User: The target is a type II toxin-antitoxin system RelE/ParE family toxin from Nocardia.

Target sequence: MRDTTAAKLVQFVGRPLDELRDFPAEAKDEAGHHIYLAQLGDTPPGSKAMPDIGRGVREIRIAENDGWFRVLYIAELKGRVWVLHCFQKKSNQIPKTAKDMGIKRYKLAVDEAKEL

Starting binder sequence: SEEEVMEKIQKVFKELAKKYNFSDEEFSVLQNYLYILMEIGSFDVLESLLDKEDYEELEKLFEEYKKARQ

In silico complex, binder last:
Amino acid sequence: MRDTTAAKLVQFVGRPLDELRDFPAEAKDEAGHHIYLAQLGDTPPGSKAMPDIGRGVREIRIAENDGWFRVLYIAELKGRVWVLHCFQKKSNQIPKTAKDMGIKRYKLAVDEAKEL
Amino acid sequence: SEEEVMEKIQKVFKELAKKYNFSDEEFSVLQNYLYILMEIGSFDVLESLLDKEDYEELEKLFEEYKKARQ
Repeated sequence: MRDTTAAKLVQFVGRPLDELRDFPAEAKDEAGHHIYLAQLGDTPPGSKAMPDIGRGVREIRIAENDGWFRVLYIAELKGRVWVLHCFQKKSNQIPKTAKDMGIKRYKLAVDEAKEL
Repeated sequence: SEEEVMEKIQKVFKELAKKYNFSDEEFSVLQNYLYILMEIGSFDVLESLLDKEDYEELEKLFEEYKKARQ
């Protein structure tokens, strides 16, 4: 069990900081807090496993202001949380473009982690 | 300015480390969270957390950490 003694710093891969910055205020505030829970090794409430994107990938799920907002992240890789992609959902299914971006940045995160 | 906010974060956490006996790891993670709030523009939340007169909100974050360990 590493969750109680190995709290994790956050790495952003590509441009998810910019994407998160564009969320409405309440959605970005909630996303920040869920990312903090992930840093502690906790599973953010309502999040969903996303194995199709990559090993250890999860989706933070936020419903605010008539919108559904999502944050794709790796829960643990080389002792860090890796934020991959932040987007607004328009339907019940993850858009292909968001899934493809998650996969692309998952591969980038794995490559970056090799240099840690 | 961003530099002034970063200095305030460091000062507040130095005070909290003295008062509540945070571990180095907990301190680093909480500091990282505040820097993320600054970077994404969650300024109202950040200001609430950095109120020197009342650290209640920062203490709630620490209690979430403690609950996650149980």

All structures and outcomes here are computed predictions, and none has been measured.

The first trial changes E to R at position 25, in the binder's second helix, where E25 rests against target A6. Is predicted binding increased, decreased or unchanged?

Advisor: Greatly decreased. The variant has no reliable placement on the target. Swapping negative charge for positive may be unfavorable beside the loop carrying target K8. The starting design remains the incumbent, the best so far.

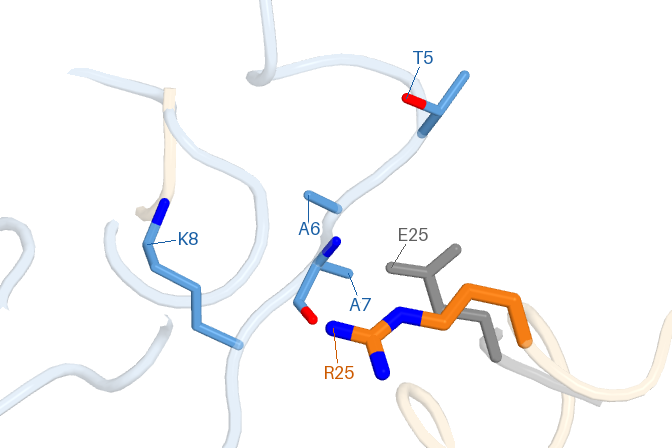
E to R at position 25, overlaid on the earlier pose near target A6 and K8, with the old side chain gray, the new one orange and target residues blue. Dashes in these pictures mark polar contacts in a single prediction; some don't hold up in repeat predictions, and the text doesn't count them.

User: Binder E39, in the second helix, makes a salt bridge and a backbone hydrogen bond with target R21. Would E to Y at position 39 likely compromise the hold?

Advisor: Yes, the predicted hold loosens, so the incumbent stays. Tyrosine keeps the backbone bond but cannot form the salt bridge, which probably explains the loss.

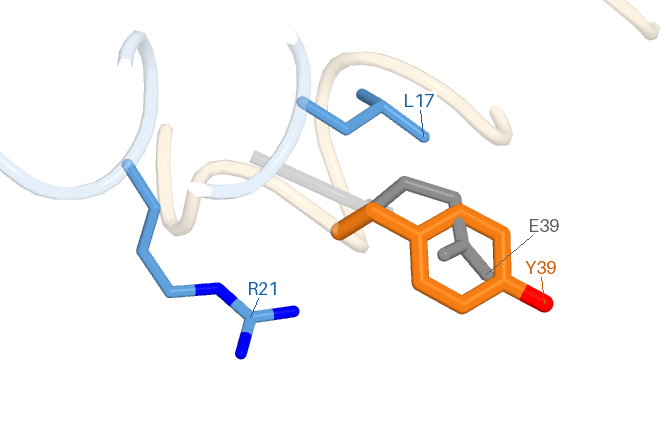
E to Y at position 39, with target L17 and R21.

User: Binder Y65, in the fourth helix, packs against target A7 and L40. How does Y to L at position 65 affect the bound state?

Advisor: It is predicted to be stabilised, and this variant becomes the incumbent. L65 gives up target A7 but keeps L40. A smaller, nonpolar side chain may fit that leucine more comfortably than the ring does.

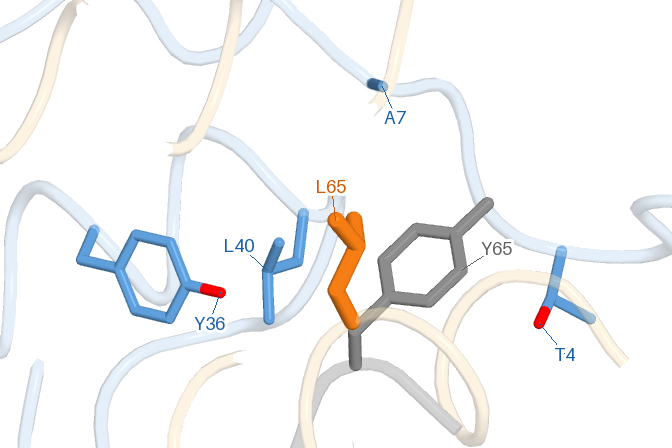
Y to L at position 65, with target A7, Y36 and L40.

User: Binder V45, in the third helix, lies against target D29. Is V to L at position 45 predicted to strengthen or weaken binding?

Advisor: Neither; predicted binding stays about the same, and valine is retained. Leucine also meets target D29, and its extra carbon apparently finds nothing more to grip.

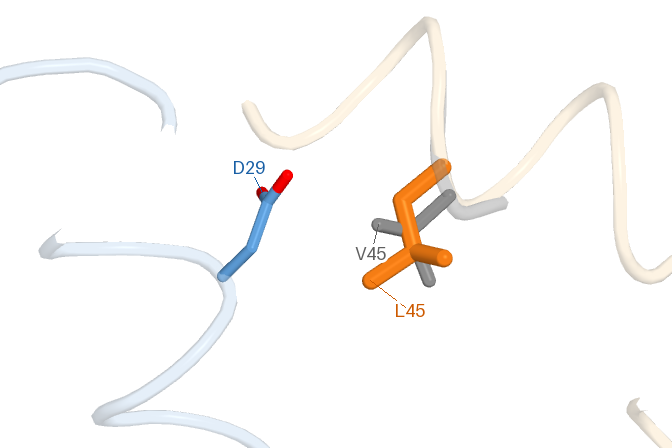
V to L at position 45, with target D29.

User: Binder A68, in the fourth helix, touches target L40 and has a backbone hydrogen bond with T5. Classify the effect of A to Y at position 68.

Advisor: Predicted binding is decreased, so alanine stays. Y68 still reaches target L40, but the bond to T5 is gone. The large ring may keep the end of the helix from settling against that loop.

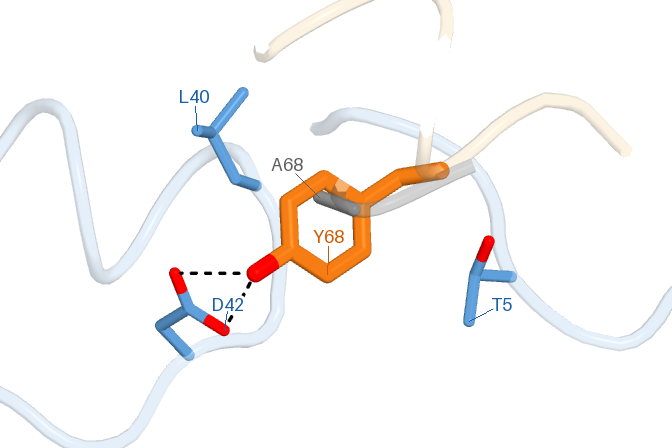
A to Y at position 68, with target T5, L40 and D42.

User: In the incumbent, binder E25 only grazes target A7. Would E to Y at position 25 compromise the hold?

Advisor: Unlikely; the hold is predicted to tighten, making this the new incumbent. Y25 packs against target T5, A7 and L9 and hydrogen-bonds to the A7 backbone. Elsewhere, binder E64 gains packing with target Y36, while binder A68 and Q70 form backbone-to-backbone bonds with target A6 and T4, respectively. Tyrosine probably suits this loop by offering both a broad face and a hydrogen-bonding group.

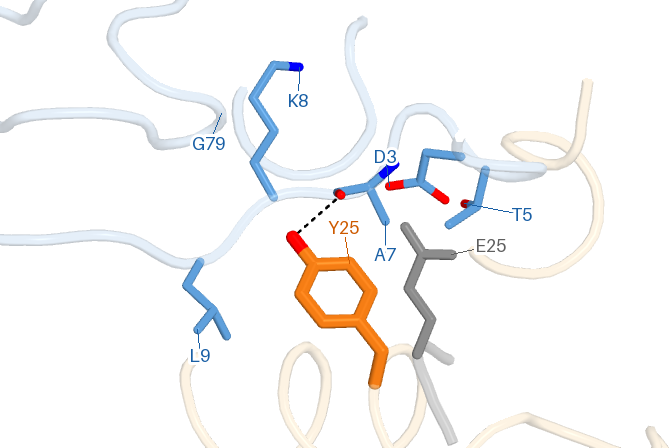
E to Y at position 25, with target T5, A7 and L9.

User: Binder E2, in the first helix, has no lasting contact with the target. What does E to K at position 2 do to the bound state?

Advisor: It is predicted to be destabilised, and the edit is dropped. K2 makes no lasting contact either, yet binder Y25 loses target T5, binder E64 loses target Y36, and binder A68 loses its bond to target A6. No direct contact explains these distant effects.

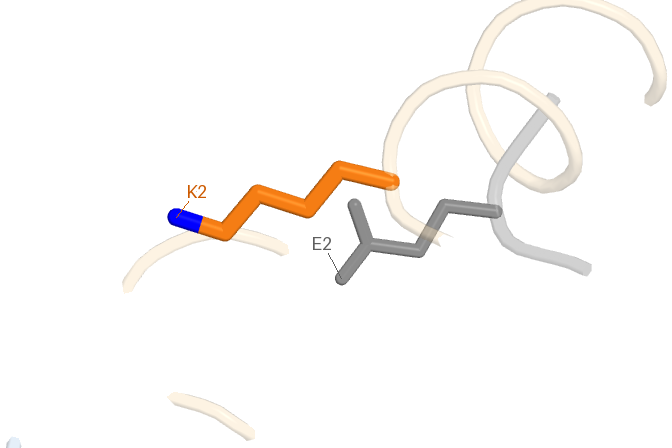
E to K at position 2, with no target residue close enough to show.

User: Binder I36, in the second helix, packs against target strand residues V10 and F12. Binder A68 touches target L40 and bonds to the A6 backbone. Do I to F at position 36 and A to K at position 68 together strengthen or weaken predicted binding?

Advisor: They weaken it greatly, and neither is kept. F36 adds target L20, G32 and I35 to its contacts, while K68 keeps target L40 and trades the A6 bond for a salt bridge with D42. However, binder Y25, V29 and Y33 lose their packing with target T5, Q39 and G32, respectively. The larger side chains may displace their neighbours, though neither edit can be singled out.

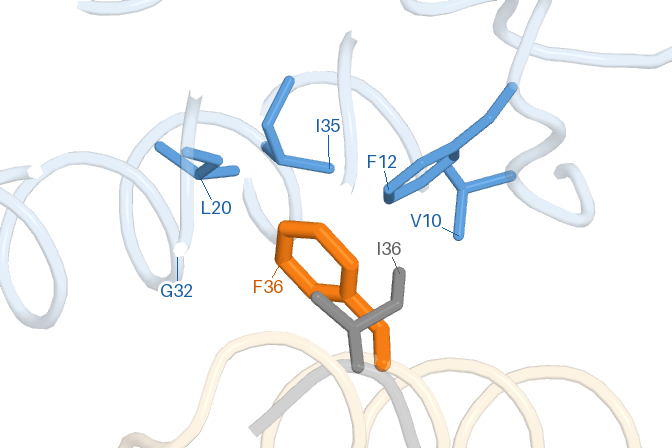
I to F at position 36, with target V10, F12, L20, G32 and I35.

User: Binder E64, in the fourth helix, leans on target Y36. Is predicted binding increased, decreased or unchanged by E to M at position 64?

Advisor: Sharply decreased, so the incumbent stands. M64 finds no steady partner. Binder Y25 also loses target L9, and the backbone bonds from binder A68 and Q70 disappear. This position may be better served by a polar tip than by a hydrophobic one.

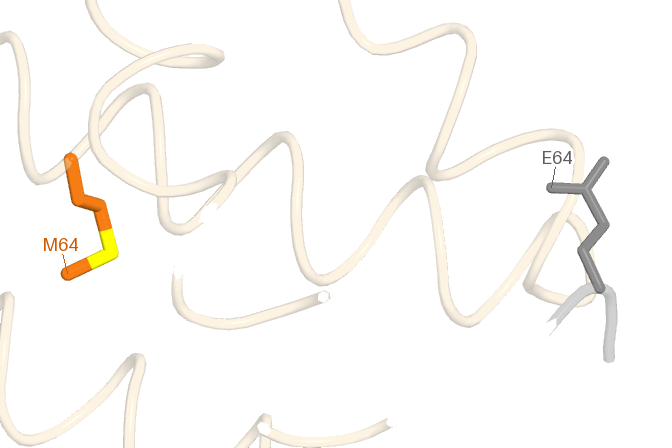
E to M at position 64, with the old binder overlaid on the new pose and no target residue near enough to show.

User: Binder L30, in the second helix, also packs against target Y36. Would L to I at position 30 compromise the hold?

Advisor: Yes, severely in the prediction, so leucine stays. I30 still touches target Y36, but binder Y25, Y33 and E64 lose target L9, G32 and Y36, respectively. Isoleucine branches closer to the backbone, which may disturb how this helix sits.

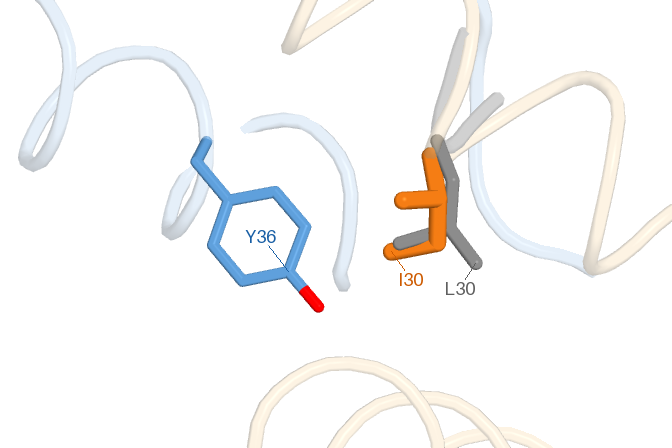
L to I at position 30, with target Y36.

User: Binder V29, in the second helix, nestles against target A7, K8 and Q39. How would you characterise the impact of V to H at position 29?

Advisor: The modelled bound state is strongly destabilised, and valine stays. No convincing arrangement of the complex emerges. Histidine is probably too large and polar for the space between the target's loop and helix.

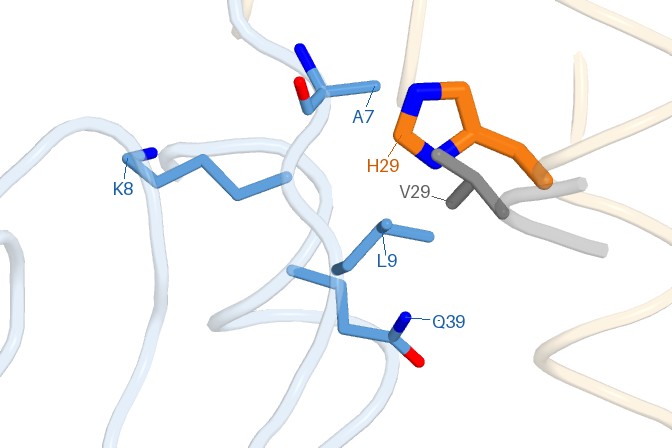
V to H at position 29, overlaid on the earlier pose with target A7, K8 and Q39.

User: Binder L65 packs against target L40. Is L to Q at position 65 predicted to strengthen or weaken binding?

Advisor: To weaken it greatly, so leucine remains. The binder's position on the target becomes uncertain. Glutamine is similar in size, which suggests that a polar amide is a poor substitute in this hydrophobic contact.

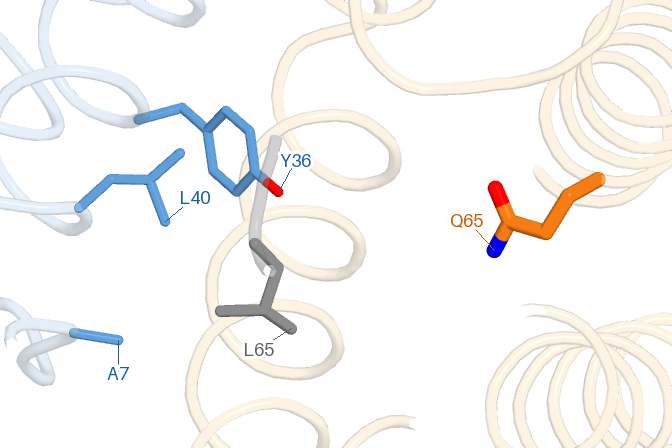
L to Q at position 65, overlaid on the earlier pose with target Y36 and L40.

User: Binder N32, in the second helix, packs against target L9 and hydrogen-bonds to Q39 and the V10 backbone. Binder R69, in the fourth helix, just brushes target T4 and T5. Classify the effect of N to Q at position 32 with R to K at position 69.

Advisor: Predicted binding is decreased, and both edits are dropped. Q32 preserves the asparagine's contacts and adds packing with target V10, while K69 has no steady partner. Binder A68 and Q70 lose their backbone bonds to the target loop. That may account for the decline, but either edit could be responsible.

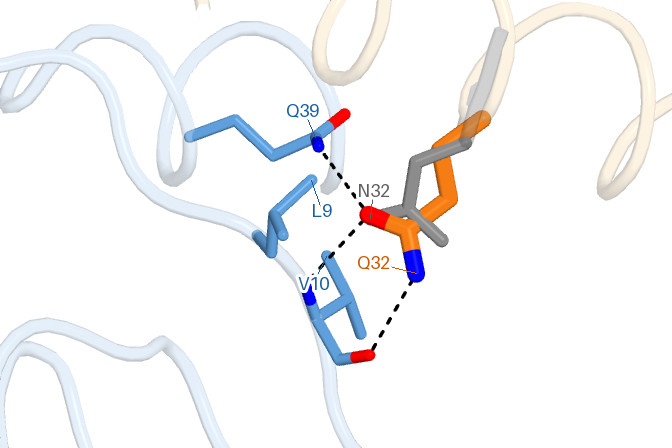
N to Q at position 32, with target L9, V10 and Q39.

User: Binder I36 rests on target V10 and F12, and binder E39 makes its salt bridge and backbone bond with target R21. Would I to W at position 36 with E to T at position 39 compromise the hold?

Advisor: Yes, the predicted loss is large, and the incumbent is unchanged. The variant cannot be placed with confidence. Tryptophan may crowd the strand, and threonine cannot supply the salt bridge, but their effects are not separated here.

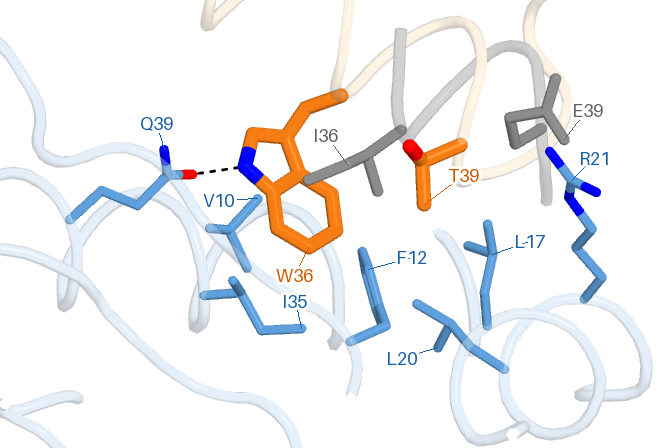
I to W at position 36 and E to T at position 39, with target V10, F12 and R21.

User: Binder S42, in the loop after the second helix, hydrogen-bonds to target D29. How does S to D at position 42 affect the bound state?

Advisor: It is predicted to be strongly destabilised, so serine stays. No dependable binding mode is found. Aspartate probably replaces a hydrogen bond with repulsion between two negative charges.

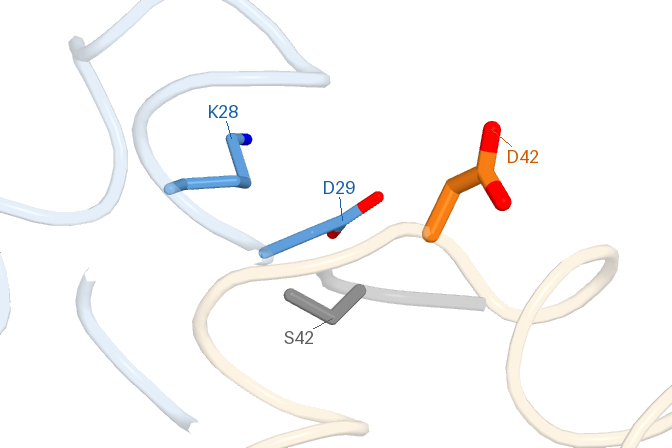
S to D at position 42, overlaid on the earlier pose with target K28 and D29.

User: Binder V45 sits against target D29. Is V to P at position 45 expected to strengthen or weaken binding?

Advisor: It is expected to weaken it greatly, and is not kept. The complex has no well-defined geometry. Since leucine is tolerated here, the likely problem is proline's rigid ring and missing backbone NH, which could distort the third helix.

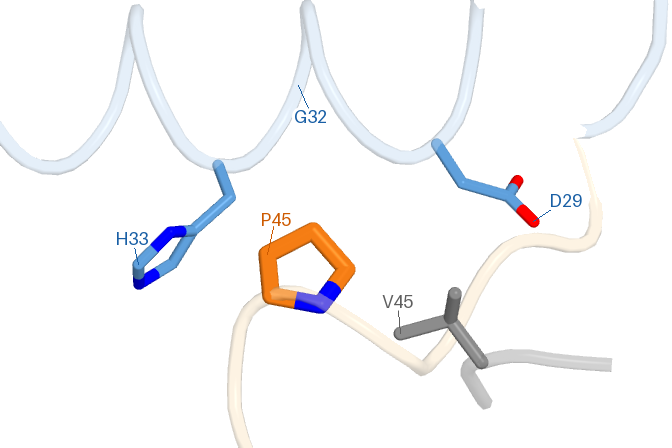
V to P at position 45, overlaid on the earlier pose with target D29, G32 and H33.

User: Binder Y33, in the second helix, lies across target G32, H33 and Y36, and binder E64 touches that same Y36. Classify the effect of Y to L at position 33 with E to R at position 64.

Advisor: Predicted binding is greatly decreased, and neither edit carries forward. There is no trustworthy pose to inspect. Losing a flat ring against the target helix could matter, as could the charge reversal, but this pair cannot tell us which.

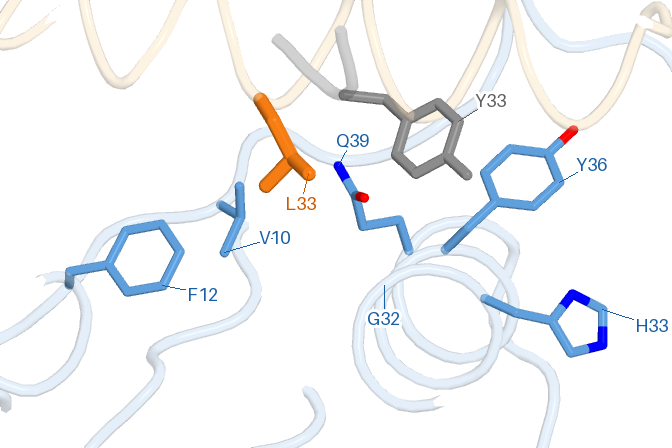
Y to L at position 33, with target G32, H33 and Y36.

User: Binder I40, at the end of the second helix, packs against target L20 and K28 and makes a backbone hydrogen bond with K28. Would I to V at position 40 compromise the hold?

Advisor: Yes, the predicted hold weakens drastically, so isoleucine stays. The binder no longer docks in a reliable way. Valine is only one carbon smaller, suggesting that this spot depends on being closely filled.

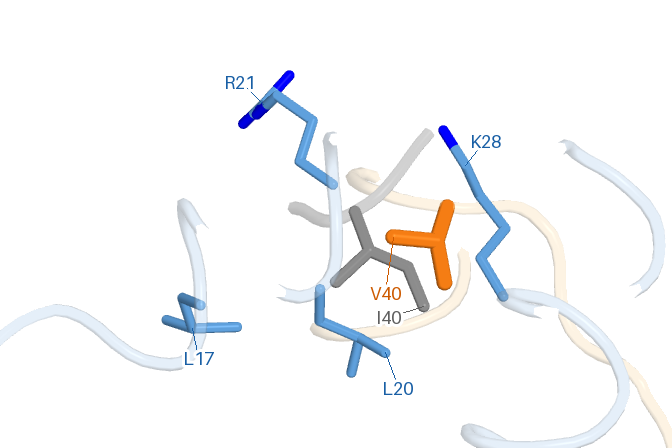
I to V at position 40, overlaid on the earlier pose with target L20 and K28.

User: Binder E64 packs against target Y36, and binder R69 lightly touches target T4 and T5. How do E to Q at position 64 and R to T at position 69 affect the bound state?

Advisor: It is predicted to be stabilised, and this pair makes the new incumbent. Q64 packs against target L40 instead of Y36, and T69 grazes target A7. Binder Y25 loses its packing with target T5 and L9. A neutral but still polar glutamine may sit more easily beside L40, though the contacts do not clearly explain the gain, and neither edit is tested alone.

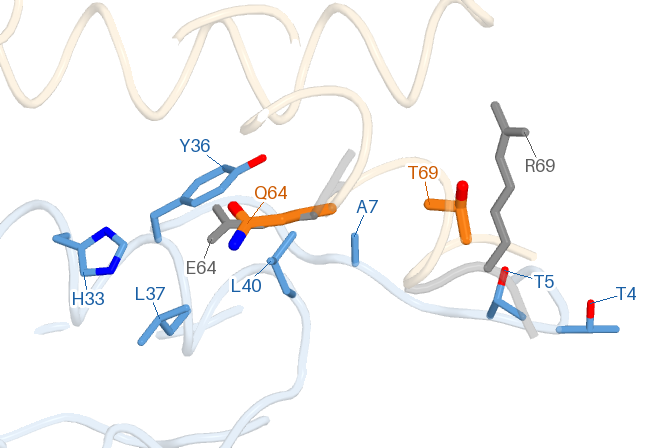
E to Q at position 64 and R to T at position 69, with target A7, Y36 and L40.

User: Which design is best overall?

Advisor: That last incumbent, which is predicted to bind far better than the start and has a confidently modelled interface. It carries E to Y at position 25, E to Q at position 64, Y to L at position 65 and R to T at position 69.

Final binder sequence: SEEEVMEKIQKVFKELAKKYNFSDYEFSVLQNYLYILMEIGSFDVLESLLDKEDYEELEKLFEQLKKATQ

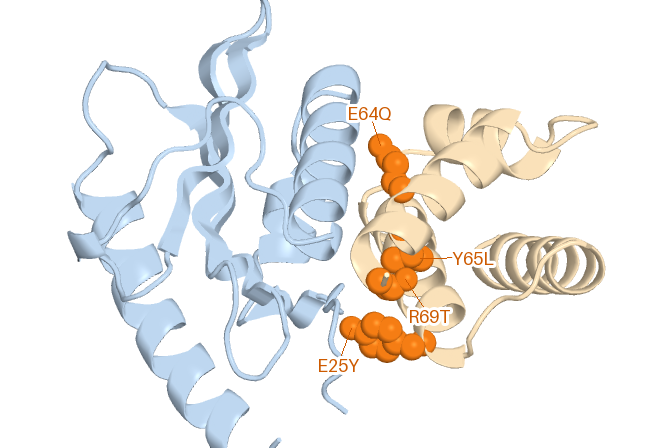
The whole final complex, with the target pale blue, the binder pale orange and side chains that differ from the start shown as orange spheres.

User: What does this target want from a binder?

Advisor: The predictions favor a closely fitted second helix carrying most of the interface. They prefer tyrosine at binder position 25 against target A7, compact valine at 29 against A7 and Q39, leucine at 30 against Y36, full-length isoleucine at 40 against L20 and K28, and negative charge at 39 for R21. Binder N32 bonds to target V10 and Q39, binder Y33 covers target G32 and Y36, and binder I36 meets target V10 and F12. These three look worth keeping, though they are only changed in paired edits.

Around target D29, the predictions favor serine at binder position 42 and accept valine or leucine at 45. Around target L40, they favor leucine at 65, small alanine at 68 and, with threonine at 69, glutamine at 64.

They disfavor arginine at binder position 25, acid at 42, proline at 45, methionine at 64, a polar amide at 65 and bulky rings at 29 or 68. Even conservative swaps at 30 and 40 are costly in the models, and extra contacts are no guarantee of a gain when neighbouring residues lose theirs.